# Nanobody mutations against a plant UBC core domain

The site on this UBC core domain-containing protein from a flowering plant poses a mixed chemical problem. A helix presents aliphatic side chains among arginines and glutamates, while neighbouring loops add aromatic, proline and polar groups. A nanobody has to cover the greasy surface without stranding the charges beside it.

Every structure and outcome here is computed, and none has been checked by experiment.

Target: MAGRIARLRLAEERRLWRMDHPHGFVAKPETAPDGSVNLMVWHCFIPGKPASDWEGGYYPMTIHFSENYPFMPPKCKFPQGFFHPNVYPSGKVCLQSLFNQGHGWSPTITVKEILIAIPYLLDWPSPNYKAQTDSYNMYIQDNAEYRRRVRQQAEQYPAFF

Starting nanobody: EVQLLESGGGEVQPGGSLRLSCAASGFTLSDNGMMWYRQAPGKQREWVSYINTKGKSNYAESVKGRFTISRDNAKNTLYLQMSSLRAEDTAVYYCAKLQESKTVREFTDESFVWGQGTLVTVKP

Co-folded model of the target and the binder:
């Protein structure tokens, strides 16, 4: 049955996330129109890292899993136009920037580990992965303006009321 | 009964090539995602490659570009073509698939059917 490995793995990861996850993070599988749970798409909210220009922002992100998960990495997407050097204009996160500081993707990497790493990637972009020209060039060449644009973006994504 | 039998291991010089085979019985190989794993002496078993039912494949970064997973559905056999072999590729190689009767509670080594392994030694 197609996607059986992915669904088994994601059911286990959902169970573990529901038992224990860091404060401020939300990660919830999508509910289909018929009320059933779609484990292949998760809707997340990522808090900005404390003591960074990202603090105060509460950033929506979706995670999309293929039937080949966990043998292929998922795709993480912020809103289209999200300002960050390692995020493509479409909102897709360059996931190599998260784990190519060592050994690349591995099936042992969990959704929880990915989510926990996102605030650090936001605060500390990888210079090796230019996914978005404007933010990347600002980060390298005009850091003061980069920081202003990050703070401006954080105000666009306030915490829920 | 579901069985996997690896063969084709042996000793090679660095830079050499080997082709591993995994003969499957008791199930239709093309209906299953299939994997290769390896275990070096004193190390944990690690994932090497995966091929899905539609023939799409992926590889561990350490072997990408050097190893190719494939299968012959008529022979019900999985393959791993290894080239540009290095000393760190020395390991027992296993093919694997997910057990059909395993409950959905955990994703562990016990969730898979494993072959008995075939030893690959790359001389220093």
């Amino acid at each position: 049955m197609a996607g059986r490995i992915a669904r088994l793995r994601l059911a286990e990861e959902r169970r573990l996330w529901r038992m224990d996850h860091p404060h401020g993070f939300v990660a919830k599988p999508e509910t289909a129109p018929d009320g059933s749970v779609n484990l292949m798409v998760w809707h997340c909210f990522i808090p900005g890292k404390p003591a960074s220009d990202w603090e105060g922002g509460y950033y929506p992100m979706t995670i999309h899993f293929s039937e080949n998960y966990p043998f292929m990495p998922p795709k993480c997407k912020f809103p289209q136009g999200f300002f960050h050097p390692n995020v493509y204009p479409s909102g897709k996160v360059c996931l190599q920037s998260l784990f190519n500081q060592g050994h690349g993707w591995s099936p042992t990497i969990t959704v929880k580990e990915i989510l926990i790493a996102i605030p650090y990637l936001l605060d500390w972009p990888s210079p090796n992965y230019k996914a978005q020209t404007d933010s990347y060039n600002m980060y390298i060449q005009d850091n003061a303006e980069y920081r202003r644009r990050v703070r401006q973006q954080a105000e666009q994504y306030p915490a829920f009321f | 009964e579901v069985q996997l039998l690896e063969s084709g291991g042996g000793e090679v010089q660095p830079g050499g090539s080997l082709r591993l085979s995994c003969a499957a019985s008791g199930f239709t190989l093309s209906d299953n995602g299939m994997m290769w794993y390896r275990q070096a002496p004193g190390k944990q078993r690690e994932w090497v490659s995966y091929i899905n039912t539609k023939g799409k494949s992926n590889y561990a970064e350490s072997v990408k570009g050097r190893f190719t997973i494939s299968r012959d559905n008529a022979k019900n056999t999985l393959y791993l073509q290894m080239s540009s072999l290095r000393a760190e590729d020395t390991a027992v190689y296993y093919c694997a698939k997910l057990q059909e009767s395993k409950t959905v509670r955990e994703f562990t080594d016990e969730s898979f059917v494993w072959g008995q392994g075939t030893l690959v030694t790359v001389k220093p």

Numbering runs sequentially along each chain, with no antibody scheme. All mutations are on the binder.

## V104Y/E106L

Mutant V104Y/E106L has lower predicted affinity than the starting design. In the binder's CDR3, V104 originally grazes target L8, and E106 grazes target E12. The mutant cannot be placed reliably, so its contacts offer no explanation, and the starting design stays.

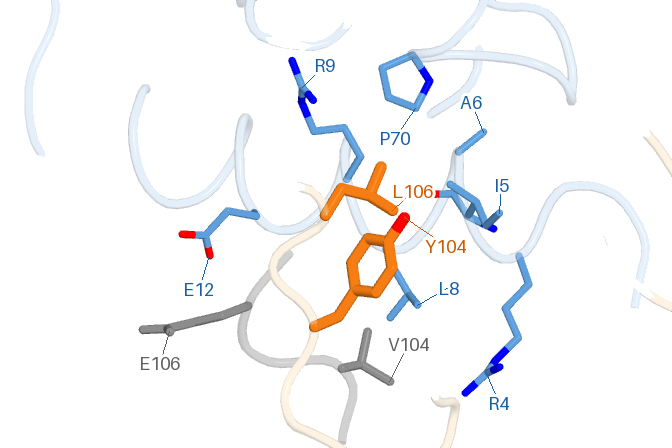
V104Y/E106L laid onto the earlier pose near target I5, L8, R9 and E12, with old side chains gray, new ones orange and target residues blue. In every panel, a dashed line is a polar contact in that particular model; the text goes by what most predictions agree on, which may be fewer bonds.

## L98I/V104I

L98I/V104I leaves the nanobody a far weaker predicted binder. CDR3's L98 lies against target R4, I5 and L8, whereas V104 is peripheral. Branching closer to the backbone at 98 may spoil that fit, but the mutant has no dependable pose and neither mutation is isolated.

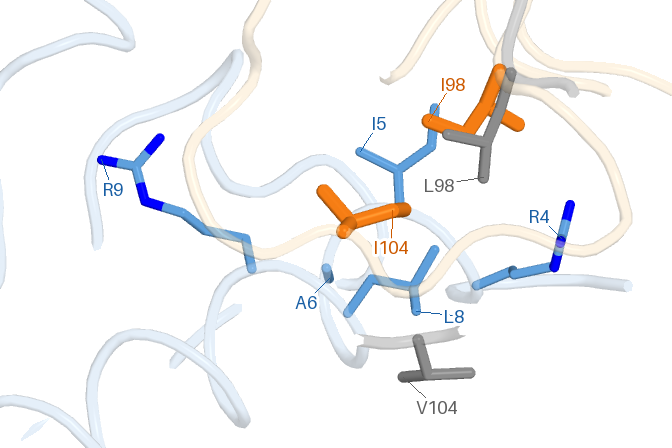
L98I/V104I laid onto the earlier pose beside target R4, I5, L8 and R9.

## E106L

With E106L alone, predicted binding is far below that of the starting design. Removing a carboxylate near target E12 looks harmless on electrostatic grounds, yet no convincing complex results. The glutamate's faint contact does not explain so large a loss.

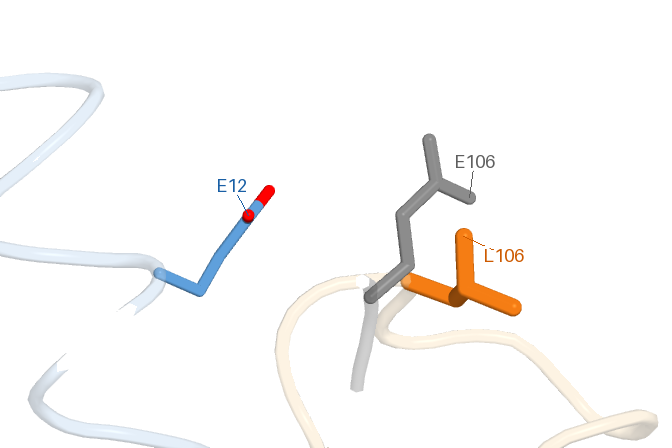
E106L laid onto the earlier pose beside target E12.

## K56S/E106L

Mutant K56S/E106L has higher predicted affinity and becomes the best design so far. In CDR2, K56 only brushes target N68 and M72, while the short S56 hydrogen-bonds to N68. Binder Y50 also gains target I5, and binder T53 and K54 engage target A2.

L106 finds no consistent partner. Since E106L alone does badly, the improvement in this background traces to K56S, perhaps because serine lets CDR2 settle closer. Both mutations carry forward.

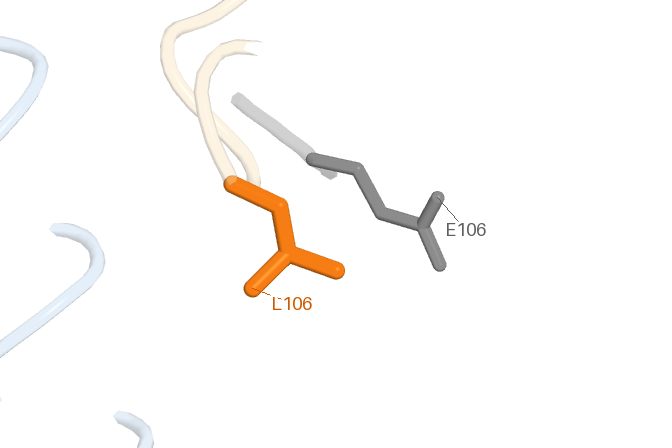
E106L, with the old binder laid onto the new pose and no target residue near enough to draw.

## N58Y/V104I

N58Y/V104I makes a far weaker predicted binder than the best design so far. Binder N58 rests against target F71, and V104 now meets target L8. The mutant's placement is uncertain. Tyrosine may be too bulky beside the target loop, although V104I, present in an earlier large loss, could also contribute.

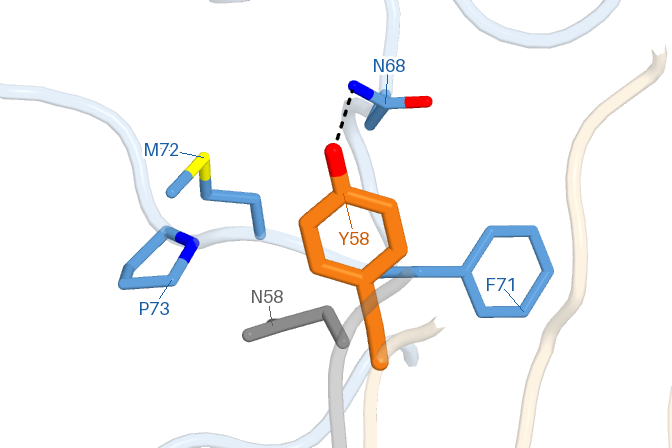
N58Y beside target N68, F71, M72 and P73.

## D31K/S56N/V104Y/R105N

With D31K/S56N/V104Y/R105N, predicted binding falls sharply. The mutations replace the serine bonded to target N68 and remove binder R105, which forms a salt bridge with target E12 despite lying near target R15. They also alter V104 against target L8 and CDR1's D31, which skims target M1. Losing the polar links is a plausible cause, but without a trustworthy pose the effects cannot be separated.

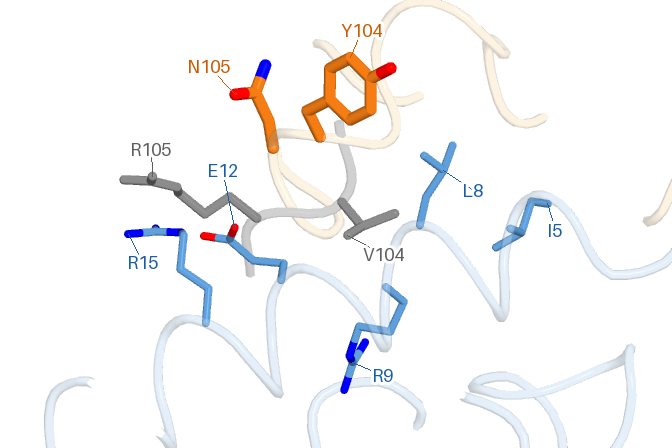
V104Y and R105N near target L8, R9, E12 and R15.

## T53I

Mutant T53I has higher predicted affinity and is carried forward. In CDR2, T53 hydrogen-bonds to the backbone of target A2. Isoleucine gives up that bond and lies against target M1 and A2. In this background, nonpolar contact with the target's N-terminus apparently repays the lost hydroxyl.

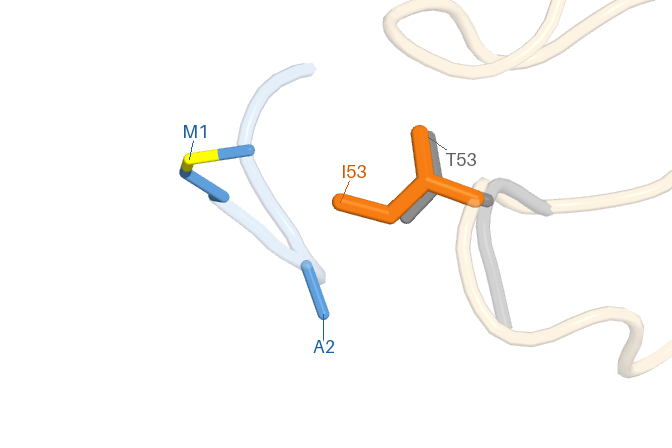
T53I beside target M1 and A2.

## T103I

T103I leaves a far weaker predicted binder and is not kept. CDR3's T103 has no persistent partner, whereas I103 reaches target L8, and binder E100 gains contact with target R4. These additions look favorable and do not account for the loss, a reminder that more contact need not mean a better interface.

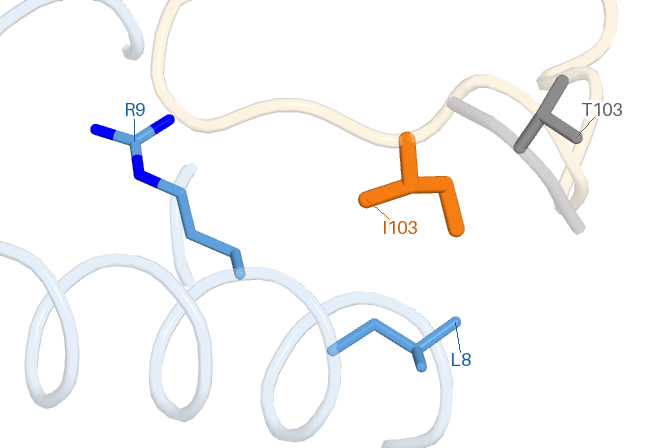
T103I near target L8 and R9, with the old binder laid onto the new pose.

## N58Q/R105Y

With N58Q/R105Y, predicted binding rises, and both mutations are kept. The longer Q58 loses the hydrogen bond that N58 now makes to target N68, but stays against N68 and F71 and adds M72.

By this stage binder R105 has no salt bridge and still lies near the like charge of target R15. Tyrosine removes that charge and leans on target E12. Relief of repulsion is a reasonable guess, though either mutation could be responsible.

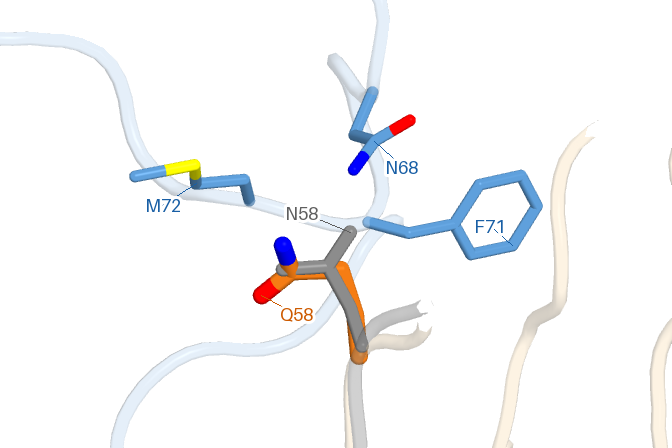
N58Q beside target N68, F71 and M72.

## I53T/T103I

Mutant I53T/T103I has predicted affinity similar to that of the best design so far, which stays unchanged. T53 trades nonpolar contact with target M1 and A2 for the bond to the A2 backbone. Where T103 only grazes target E12, I103 spreads over L8, R9 and E12, while binder E100 gains target L8 and V104 gains target E12. Isoleucine at 103 is thus tolerated here, suggesting that its effect depends on the residues at 53, 58 or 105.

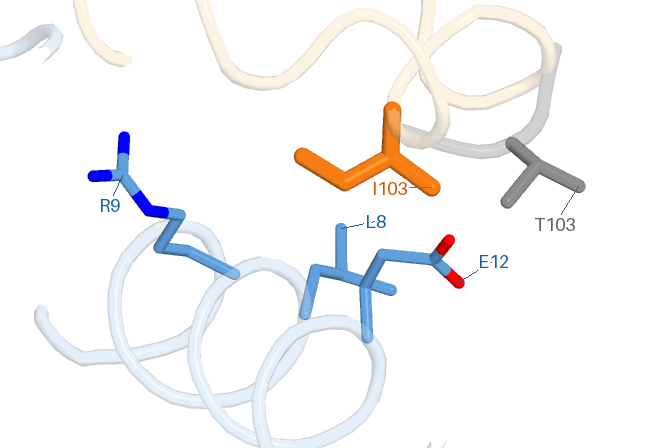
T103I beside target L8, R9 and E12.

## G33A/Y50R/E100R/L106R

G33A/Y50R/E100R/L106R yields a far weaker predicted binder, with no well-defined pose. Beforehand, binder Y50 covers target I5, N68 and F71, E100 forms a salt bridge with target R4, L106 meets target L16, and G33 just reaches target I5. The arginines would put charge onto hydrophobic surface and turn attraction to R4 into repulsion. Any of these changes, or the added methyl at 33, could be costly.

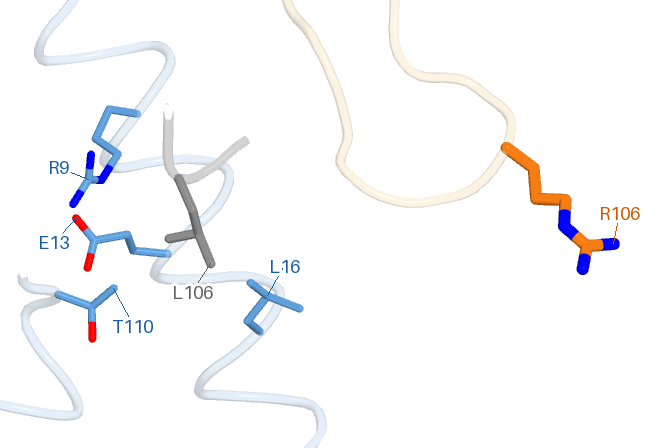
L106R laid onto the earlier pose near target R9, E13, L16 and T110.

## E100D/T103S/V104Y/Y105R

With E100D/T103S/V104Y/Y105R, predicted binding is down. D100 keeps the negative charge but loses the salt bridge to target R4, presumably because it is a methylene shorter. R105 makes only glancing contact with target E12, where tyrosine sits more closely. S103 shifts a marginal contact from target E12 to L8, and Y104, like valine, hardly meets E12. The losses at 100 and 105 are likely contributors, though neither is tested alone.

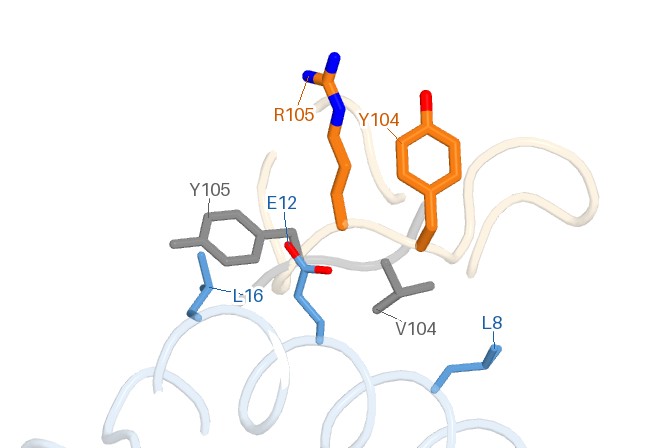
V104Y and Y105R near target L8, E12 and L16.

## I53N/F107L

Mutant I53N/F107L has far lower predicted affinity and no reliable placement. CDR3's F107 bridges target I5 and R9 on the helix and P70 and F71 in a loop, a space that leucine may fill poorly. N53 also puts a polar amide where isoleucine meets target M1 and A2, so the cause may be shared.

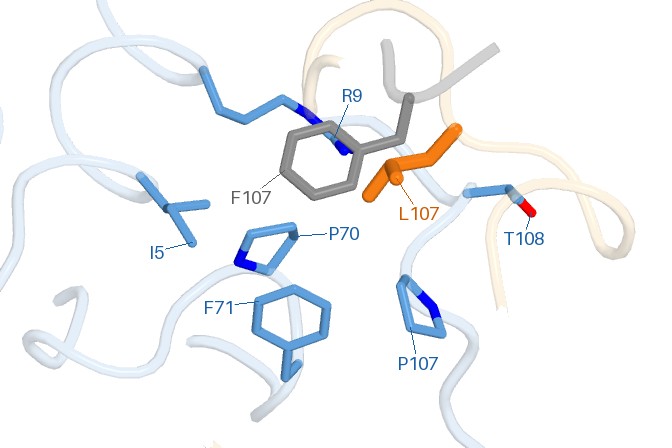
F107L among target I5, R9, P70, F71 and P107.

## F107I

F107I alone leaves a far weaker predicted binder. With the ring gone from between target I5, R9, P70 and F71, the model no longer settles on a pose. Isoleucine is also hydrophobic, so the position probably needs the size and flat shape of phenylalanine.

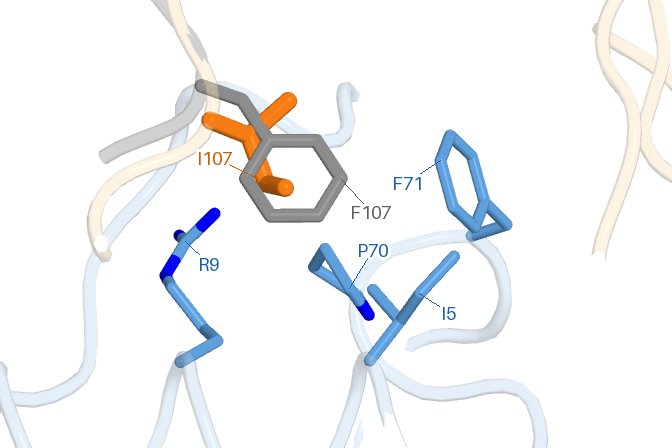
F107I among target I5, R9, P70 and F71.

## I53T/Q58N/T103I/V104Y

With I53T/Q58N/T103I/V104Y, predicted binding is up, and all four mutations are kept. T53 exchanges its nonpolar contacts for the backbone bond to target A2. N58 regains its bond to target N68 while letting go of F71. I103 covers target L8 and R9 instead of skimming E12, and Y104 remains marginal beside target E12. Binder N52, L98 and E100 gain contact with target A2, I5 and R4, respectively.

Since I53T/T103I is about neutral, adding Q58N/V104Y appears to tip the balance, though the two cannot be separated.

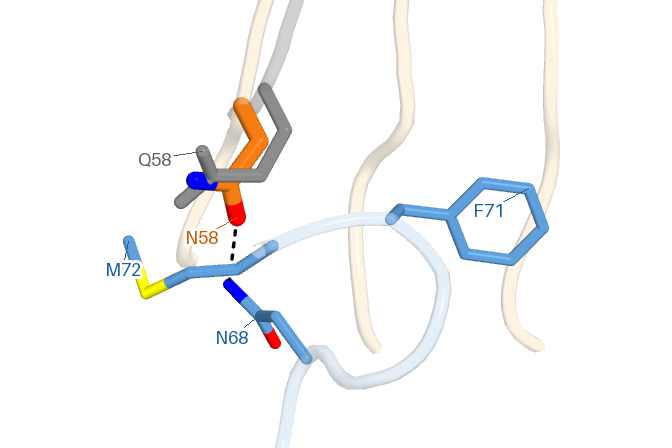
Q58N beside target N68, F71 and M72.

## K56S/T103I/V104Y/R105Y/E106L in the whole complex

That last mutant is the best overall, with these five net changes, a confidently modelled interface and far better predicted binding than the start.

Final nanobody: EVQLLESGGGEVQPGGSLRLSCAASGFTLSDNGMMWYRQAPGKQREWVSYINTKGSSNYAESVKGRFTISRDNAKNTLYLQMSSLRAEDTAVYYCAKLQESKIYYLFTDESFVWGQGTLVTVKP

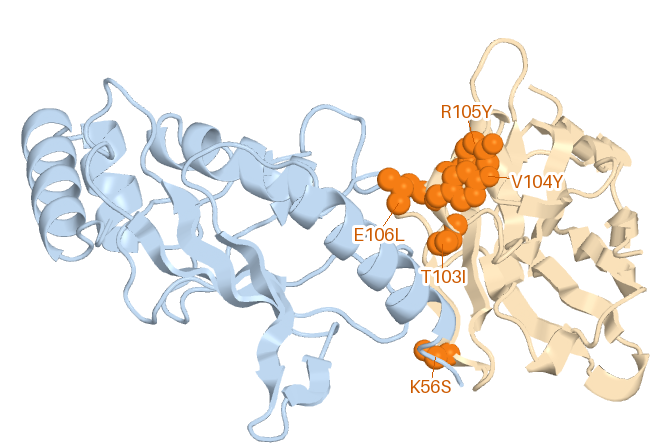
The final complex, with the target pale blue, the binder pale orange and side chains that differ from the start as orange spheres.

## What this target wants

The predictions favor hydrophobic cover across the target's helix and loops. Binder F107 spans the two, while M35, W47 and Y50 gather around target F71. Aliphatic L98, I103 and L106 follow the helix at target I5, L8 and L16, although T103I and E106L each do badly when introduced alone. Y104 and Y105 make no firm contact in the final model.

Around this core, they favor polar groups of suitable reach: short N52, S56 and N58 bonding to target N68, and glutamate at 100 pairing with target R4. Position 53 accepts threonine or isoleucine, depending on the background.

They argue most clearly against an aliphatic replacement for F107. Combined mutants also caution against isoleucine at 98 or 104, tyrosine at 58, a shorter acid at 100, and arginine at 50, 100 or 106.